Side-chain changes in a nanobody against a Nif11-like leader peptide

The target is a Nif11-like leader peptide family natural product from an unclassified Synechococcus, and the sequence used may be just one domain of it.

Target sequence: MQAVPSAPGLMAPERTVHTSLDDLHALQRLASHDPVFAQALKNTGSTHAAASLAARHGLHVSAESLWRNRGRHGLPTWRG

Starting nanobody: QVQLQESGGGLVQAGGSLRLSCAASGSSLTIKYMDWDRQAPGKQRELVATITSDGTLKYADSVKGRFTISRDNAKNTVYLQMNSLKPEDTAVYYCNALIRPGGEYSRYYWGQGTQVTVSS

In silico complex, binder last:
């Protein structure tokens, strides 16, 4: 098997267009420029809930990345 | 459903100009803000310019005075006018936008990219 047909996620162009770091930066800009979103993000109870909220807005960031960047560039401080 | 399509890229000599366009396809769209990013081979993607719905404009220092971002809400299109181009501006340029369809959640959409090559 020369070219393995990948699962749709592996062949999907979304990962060839941008990285998770790019999504984090976009999330920070969204939080800085959209007060409704900023409040919703602040109201999450964990980085996992925040990651889920980001995904609903098309941004794919990990809970770990959010935790590492808590309190910076528009991101809230979660208690973990 | 919603897609962003960049156009206007190409090959240009140093000192030249190009105008990039980014059109959002879909019905009942409101563009909340829009970024132009660029990425040269082997480098991180970097922000070039931003326009928000309230008209605030921001530019990377490396492009201030040379690039201008603007939009045409009737066409759901955002433009990047690039003047006085330099070889270091060579990159794939992406438009990305926060778009709110009809009172739904705003979502962030990523463009496909258009190549800009500036030769000396």
């Amino acid at each position: 098997m020369q070219a393995v047909p990948s699962a749709p996620g592996l062949m999907a162009p979304e990962r060839t267009v941008h990285t998770s770091l790019d999504d984090l930066h976009a999330l920070q800009r969204l939080a800085s420029h959209d007060p409704v979103f900023a409040q919703a993000l602040k109201n999450t109870g964990s980085t996992h809930a925040a990651a889920s909220l980001a995904a609903r807005h098309g941004l794919h960031v990990s809970a770990e990345s959010l935790w590492r960047n808590r309190g910076r560039h528009g991101l809230p401080t979660w208690r973990g | 459903q919603v897609q962003l399509q960049e156009s206007g890229g190409g090959l240009v000599q140093a000192g030249g100009s190009l105008r990039l366009s980014c059109a959002a396809s879909g019905s009942s769209l409101t563009i909340k803000y829009m970024d132009w990013d660029r990425q040269a081979p082997g480098k991180q993607r970097e922000l070039v310019a931003t326009i928000t719905s309230d008209g605030t404009l921001k530019y990377a220092d490396s492009v201030k005075g040379r690039f201008t971002i603007s939009r045409d809400n009737a066409k759901n299109t955002v433009y990047l006018q690039m003047n006085s181009l330099k070889p270091e501006d060579t990159a794939v340029y992406y438009c990305n936008a926060l778009i709110r369809p009809g009172g739904e959640y705003s979502r962030y959409y990523w463009g496909q990219g258009t190549q800009v090559t500036v030769s000396s």

The site is mostly helical, running across the target's Leu21 to Ala40 and taking in Leu53 and His57, with loop residues such as Val17, His18, Asp34 and Leu59 alongside. Residues are numbered sequentially along each chain, not by an antibody scheme, and every substitution is in the nanobody. All structures and binding effects here come from computation, not experiment. Each mutant is made from, and compared with, the best design so far.

What happens with Tyr33→Phe and Asp35→Glu in CDR1, together with Leu98→Gly in CDR3? The modelled interface improves, and this becomes the best design so far. Where Tyr33 rested on the target's His33, Phe33 also reaches Arg29 and Leu30. The longer Glu35 keeps the salt bridge to target Arg29 and adds packing against it, while Gly98 gives up most of leucine's contact with target Leu30. The nanobody shifts: its Tyr108 moves onto Leu30 and its Ser106 hydrogen-bonds to target Asp34, though its Tyr108 and Trp110 lose hydrogen bonds. No single substitution can take the credit.

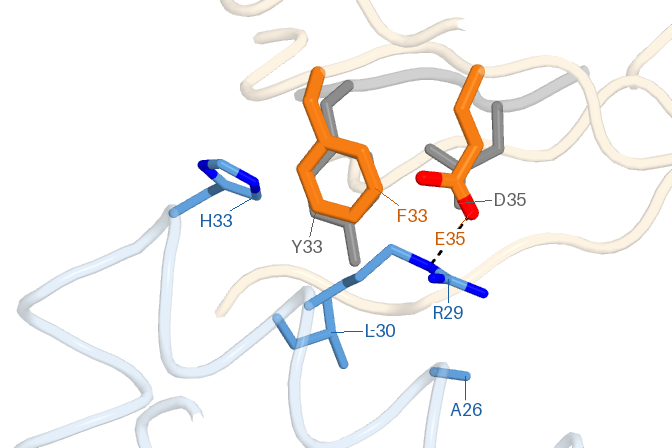
Tyr33→Phe and Asp35→Glu near target Arg29, Leu30 and His33, with old side chains gray, new ones orange and target residues blue. In every panel, a dashed line is a polar contact in that particular model; the discussion ignores those that don't recur across predictions.

How does the design respond to Phe33→Ile in CDR1, with Arg100→Lys and Tyr105→Ile in CDR3? Predicted affinity decreases sharply, and no reliable binding pose emerges. Phe33 lay across the target's Arg29, Leu30 and His33, Arg100 paired with its Asp34, and Tyr105 covered its Val36, Phe37, Ala40 and His57. Lysine keeps the charge, but losing two broad rings may be too costly.

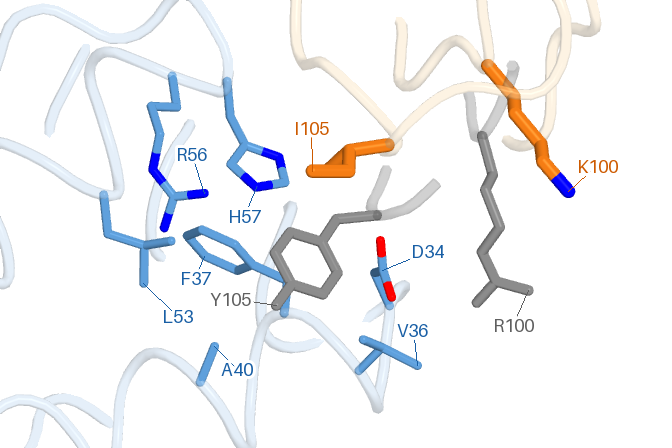
Tyr105→Ile and Arg100→Lys near target Asp34, Val36, Phe37, Ala40 and His57.

What does Phe33→Tyr do alone? The mutant is predicted to bind about equally well, and Phe33 stays. Tyrosine keeps the packing on target Leu30 and His33 and hydrogen-bonds to the Leu30 backbone, but leaves Arg29. As the pose shifts, the nanobody's Arg107 and Tyr108 gain hydrogen bonds and Tyr108 comes off Leu30. Gains and losses seem to cancel.

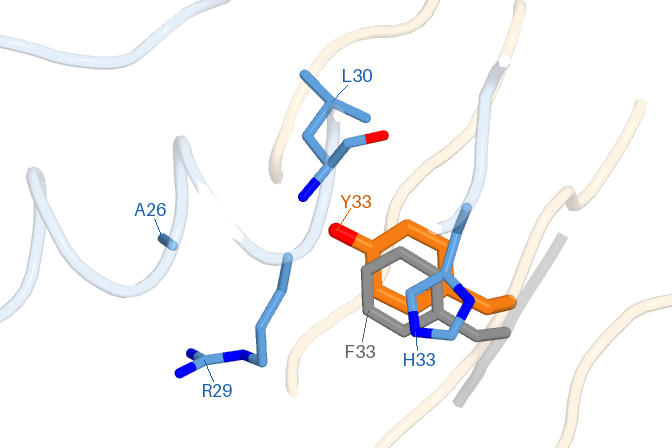
Phe33→Tyr beside target Arg29, Leu30 and His33.

What about its CDR1 neighbour, Lys32→Asn? Predicted affinity increases, and Asn32 is carried forward. Lysine packed on the target's Asp34, whereas the shorter, neutral asparagine only brushes His33 and Asp34, which does not explain the gain. Later models of this design show Asn32 hydrogen-bonding to the target's His33 backbone, so a compact amide may suit this spot.

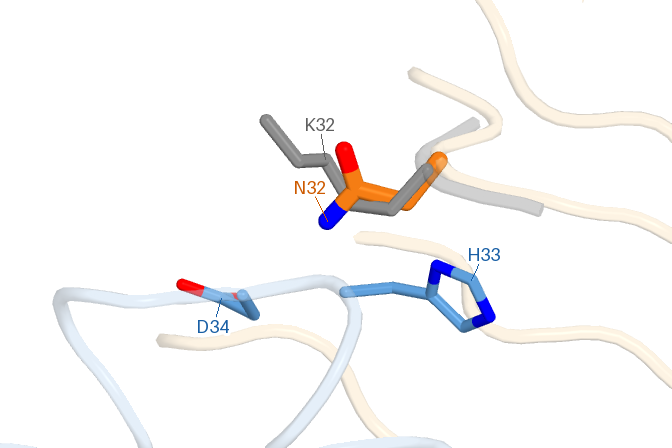
Lys32→Asn beside target His33 and Asp34.

What is the effect of Thr52→Lys in CDR2? The modelled interface deteriorates, so Thr52 remains. Both side chains pack on the target's His33, and the contacts offer no clear cause. A long, positively charged chain may be a poorer neighbour for that ring than compact threonine.

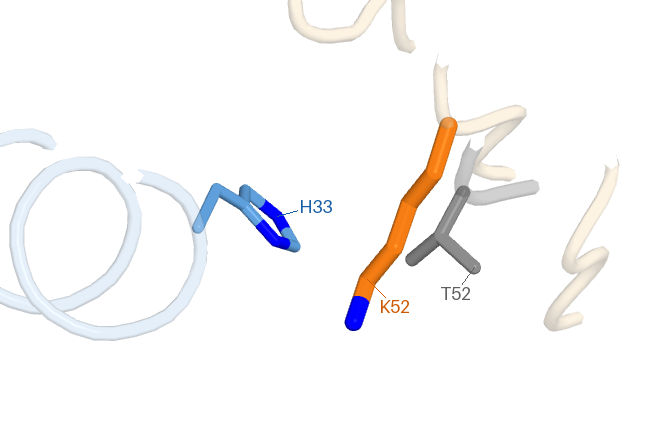
Thr52→Lys beside target His33.

How does Phe33→Asn fare in CDR1? It is expected to reduce affinity greatly, and the nanobody finds no dependable pose. A small polar amide probably cannot replace the flat surface that phenylalanine lays over the target's Arg29, Leu30 and His33.

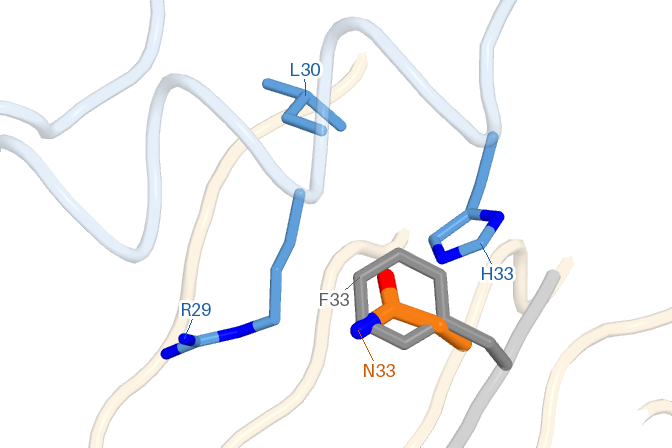
Phe33→Asn beside target Arg29, Leu30 and His33.

And Phe33→Lys? This mutant is predicted to bind far worse, with its placement uncertain. Lysine has a hydrocarbon stretch but no ring to set against target Leu30 and His33, and its charge may be unwelcome near target Arg29.

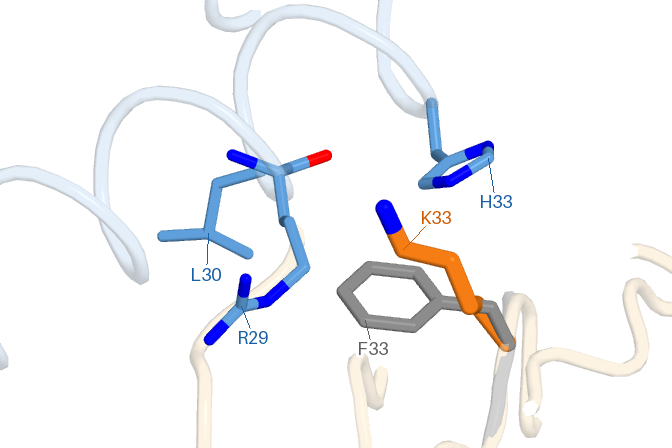
Phe33→Lys laid onto the earlier design's pose, beside target Arg29, Leu30 and His33.

What comes of combining Phe33→Tyr with Ser106→Arg and Tyr108→Asn in CDR3? The modelled interface deteriorates severely, leaving no trustworthy pose. Tyr33 was tolerated alone, which points toward the CDR3 pair. Ser106 hydrogen-bonded to the target's Asp34 through both backbone and side chain, and Tyr108 packed on its Ala26 and Leu30. Arginine may be too bulky for the first role despite its complementary charge, and asparagine too small and polar for the second.

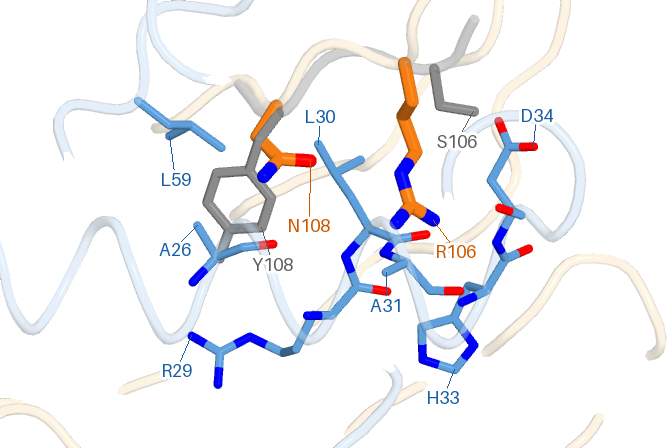
Ser106→Arg and Tyr108→Asn laid onto the earlier design's pose, near target Ala26, Leu30 and Asp34.

What if three consecutive CDR3 residues change, as Ser106→Leu, Arg107→Glu and Tyr108→Phe? Predicted affinity decreases steeply, and the model cannot place the nanobody with confidence. Leucine lacks serine's hydroxyl for target Asp34, glutamate reverses the charge beside target His57, and phenylalanine removes the hydroxyl from the ring on target Ala26 and Leu30. Their separate effects are unresolved.

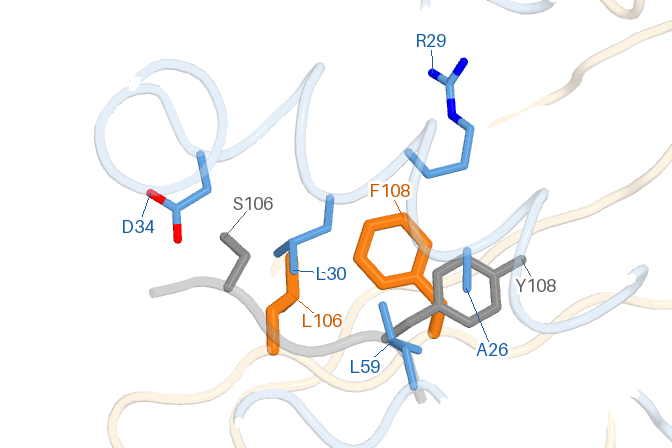
Ser106→Leu and Tyr108→Phe near target Ala26, Leu30 and Asp34.

What does Arg107→Leu do by itself? It is expected to enhance affinity, and it joins the best design so far. Both residues pack on the target's His57, so no new contact accounts for the gain. Arginine had no salt bridge here, and leucine may supply the same packing with less flexibility and no charge to bury.

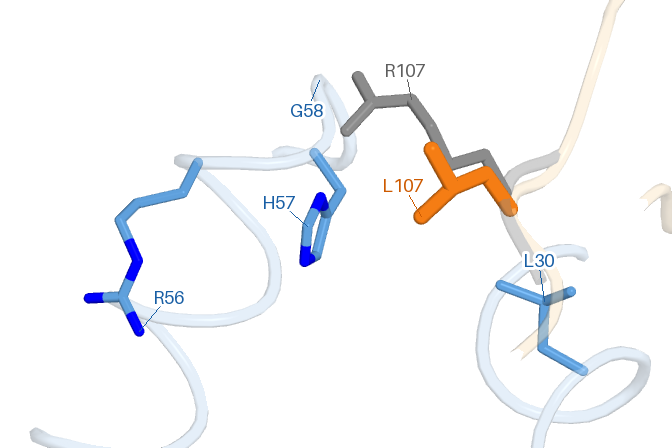
Arg107→Leu near target Leu30, Arg56 and His57.

What happens when CDR1 returns to its starting sequence through Asn32→Lys, Phe33→Tyr and Glu35→Asp? The mutant is predicted to bind much worse and has no settled pose. Asn32 hydrogen-bonded to the target's His33 backbone, Phe33 spanned its Arg29, Leu30 and His33, and Glu35 paired with Arg29. The shorter aspartate may reach less well in this arrangement, but it is not tested alone, and the result may depend on the altered CDR3.

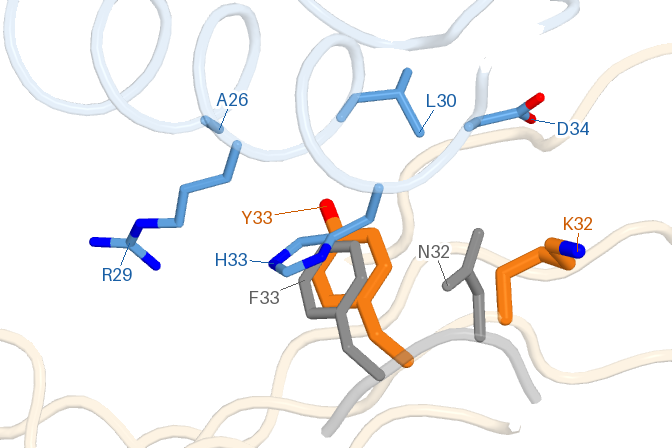
Asn32→Lys and Phe33→Tyr near target Arg29, Leu30, His33 and Asp34.

How does Thr50→Leu in CDR2 compare? Predicted affinity is essentially unchanged, and Thr50 is kept. Threonine only grazed the target's His33, while the larger leucine packs on both Arg29 and His33. The nanobody's Asn32 loses its own packing on that histidine, perhaps offsetting the gain.

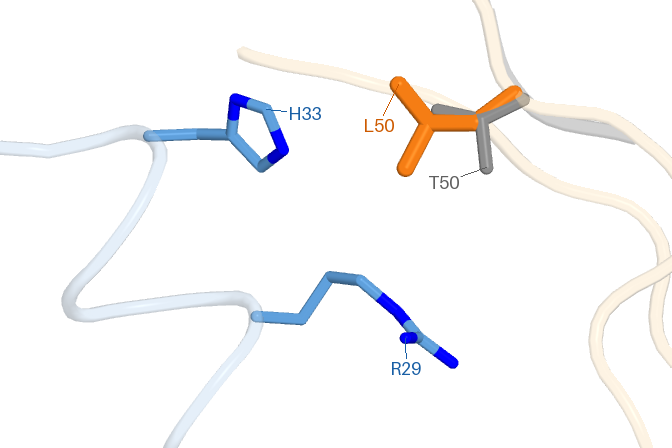
Thr50→Leu beside target Arg29 and His33.

What follows from Thr30→Ser in CDR1? The modelled interface holds steady, so Thr30 stays. Neither residue makes lasting contact with the target, which is presumably why losing a methyl group matters little.

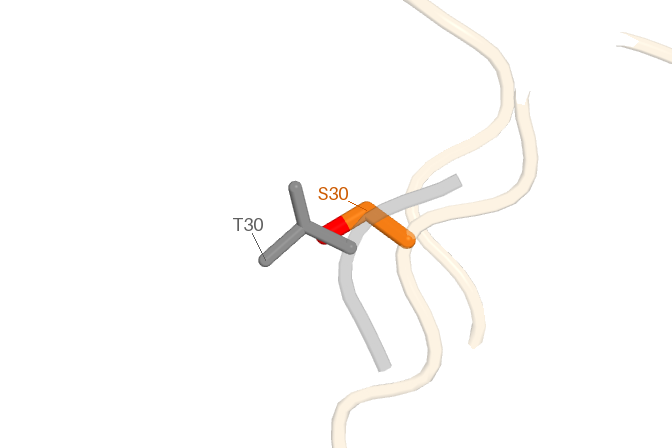
Thr30→Ser, with no target residue close enough to be drawn.

And from Ser106→Ala in CDR3? Predicted affinity decreases dramatically. The hydroxyl is gone, and so are both hydrogen bonds and the packing with target Asp34. The pose shifts, with the Ala106 backbone bonding to target His57 instead. Some new packing appears, but the nanobody's Asn32 lets go of target His33 and its Arg45 loses packing on target Asp22. Serine's small polar side chain appears to hold the whole arrangement in register.

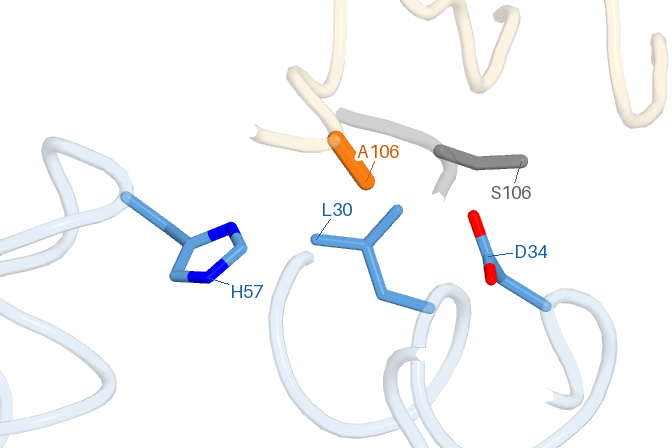
Ser106→Ala near target Leu30, Asp34 and His57.

What does an acidic residue do in CDR1, with Phe33→Asp? This mutant is predicted to bind far worse, and no credible pose is found. Although target Arg29 is nearby, aspartate cannot cover Leu30 and His33 as the ring did. With asparagine and lysine faring similarly, the missing ring is a likelier cause than any particular charge.

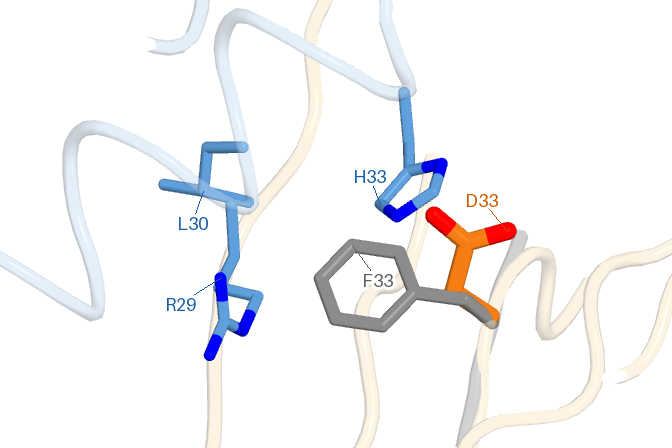
Phe33→Asp laid onto the earlier design's pose, beside target Arg29, Leu30 and His33.

How do Gly98→Leu, Leu107→Gly and Tyr108→Phe act together in CDR3? They are expected to reduce affinity heavily, leaving the pose undetermined. Gly98 only just reached the target's Leu30, where the nanobody's Phe33 and Tyr108 pack, so leucine might crowd them. Gly107 has no side chain to offer target His57, and Phe108 lacks the hydroxyl. Any of these could contribute.

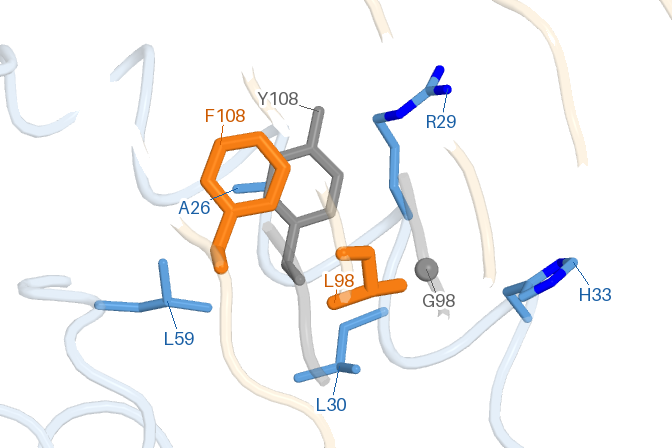
Gly98→Leu and Tyr108→Phe near target Ala26, Arg29 and Leu30.

What results from Tyr105→Ser in CDR3? The modelled interface deteriorates, though the nanobody still docks. Tyrosine covered the target's Val36, Phe37, Ala40 and His57 and hydrogen-bonded to His57, whereas serine reaches only Val36. The nanobody's Tyr108 picks up target Leu59, but its Asn32 loses packing on target His33. This largely hydrophobic patch seems to need a big side chain.

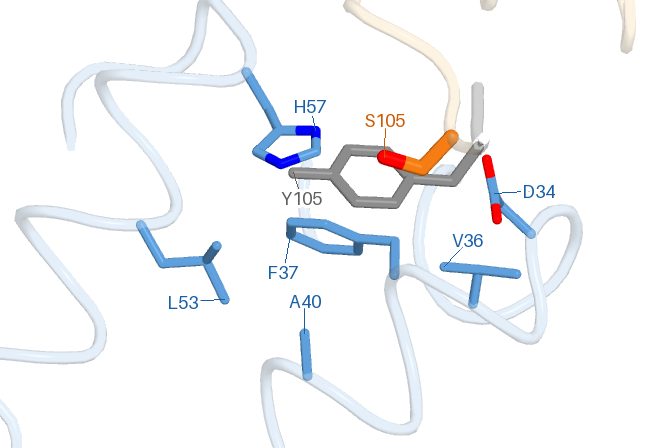
Tyr105→Ser near target Val36, Phe37, Ala40 and His57.

What about Leu107→Tyr in the same loop? Predicted affinity decreases by a wide margin. Tyrosine still packs on target His57, but the pose shifts. The nanobody's Ser106 and Tyr108 gain contacts with target His57 and Arg29 respectively, while its Asn32 leaves target His33 and its Arg45 loses packing on target Asp22, the same losses as with Ala106. A rigid ring may fit less easily here than leucine or flexible arginine.

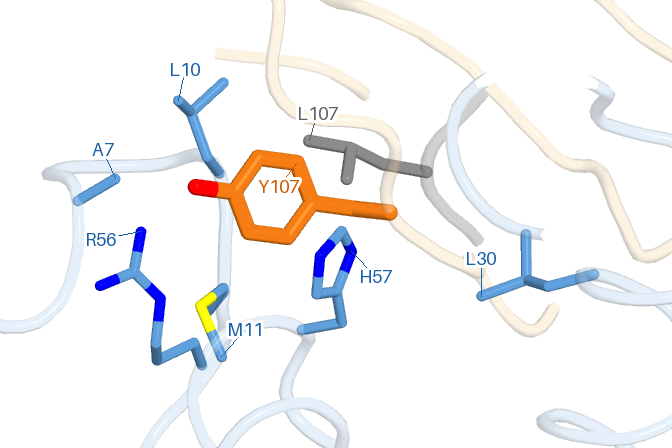
Leu107→Tyr near target Leu30, Arg56 and His57.

What happens with Phe33→Arg in CDR1, plus Tyr105→Ile and Leu107→Phe in CDR3? The mutant is predicted to bind much worse, with no convincing pose. Arg33 brings a positive charge toward target Arg29, Ile105 cannot make tyrosine's hydrogen bond to target His57, and Phe107 sets a ring beside that histidine. Each echoes an unfavorable single substitution, but none is isolated here.

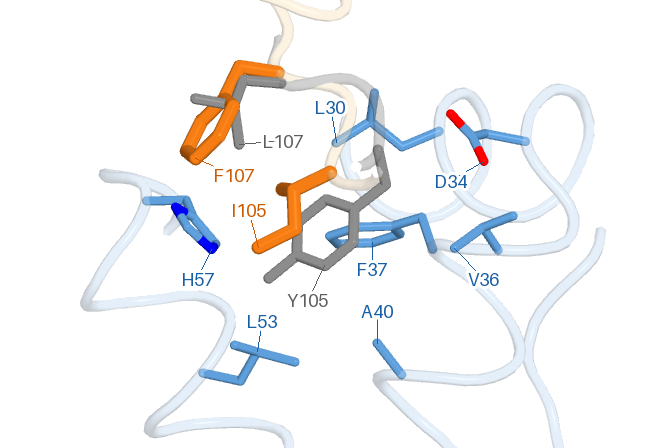
Tyr105→Ile and Leu107→Phe laid onto the earlier design's pose, near target Val36, Phe37, Ala40 and His57.

The best design overall carries Lys32→Asn, Tyr33→Phe, Asp35→Glu, Leu98→Gly and Arg107→Leu. It is predicted to bind far better than the starting nanobody, and its interface is modelled with confidence.

Final nanobody: QVQLQESGGGLVQAGGSLRLSCAASGSSLTINFMEWDRQAPGKQRELVATITSDGTLKYADSVKGRFTISRDNAKNTVYLQMNSLKPEDTAVYYCNAGIRPGGEYSLYYWGQGTQVTVSS

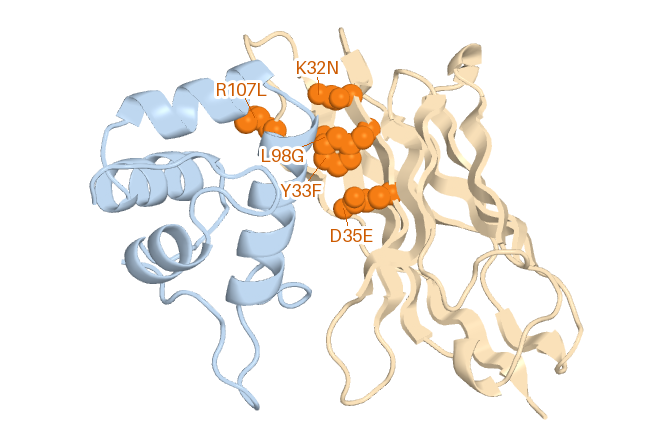
The whole final complex, with the target pale blue, the nanobody pale orange and side chains that differ from the start as orange spheres.

So what does this target want from a binder? The predictions favor an aromatic ring, phenylalanine or tyrosine, at nanobody position 33 over target Leu30 and His33. They favor serine at 106 to hydrogen-bond with target Asp34, and a large side chain such as tyrosine at 105 to cover target Val36, Phe37, Ala40 and His57. Leucine is preferred at 107 against His57, and asparagine at 32 and threonine at 52 beside target His33.

Other nanobody contacts are present in the best model but never tested singly. Glu35, Arg45 and Arg100 form salt bridges with target Arg29, Asp22 and Asp34 respectively, Tyr108 packs on target Ala26 and Leu30, and the framework's Leu47, Tyr94 and Trp110 add further packing. The predictions argue against polar or charged replacements for the ring at 33, removing the hydroxyl at 106, shrinking 105, tyrosine at 107 and lysine at 52.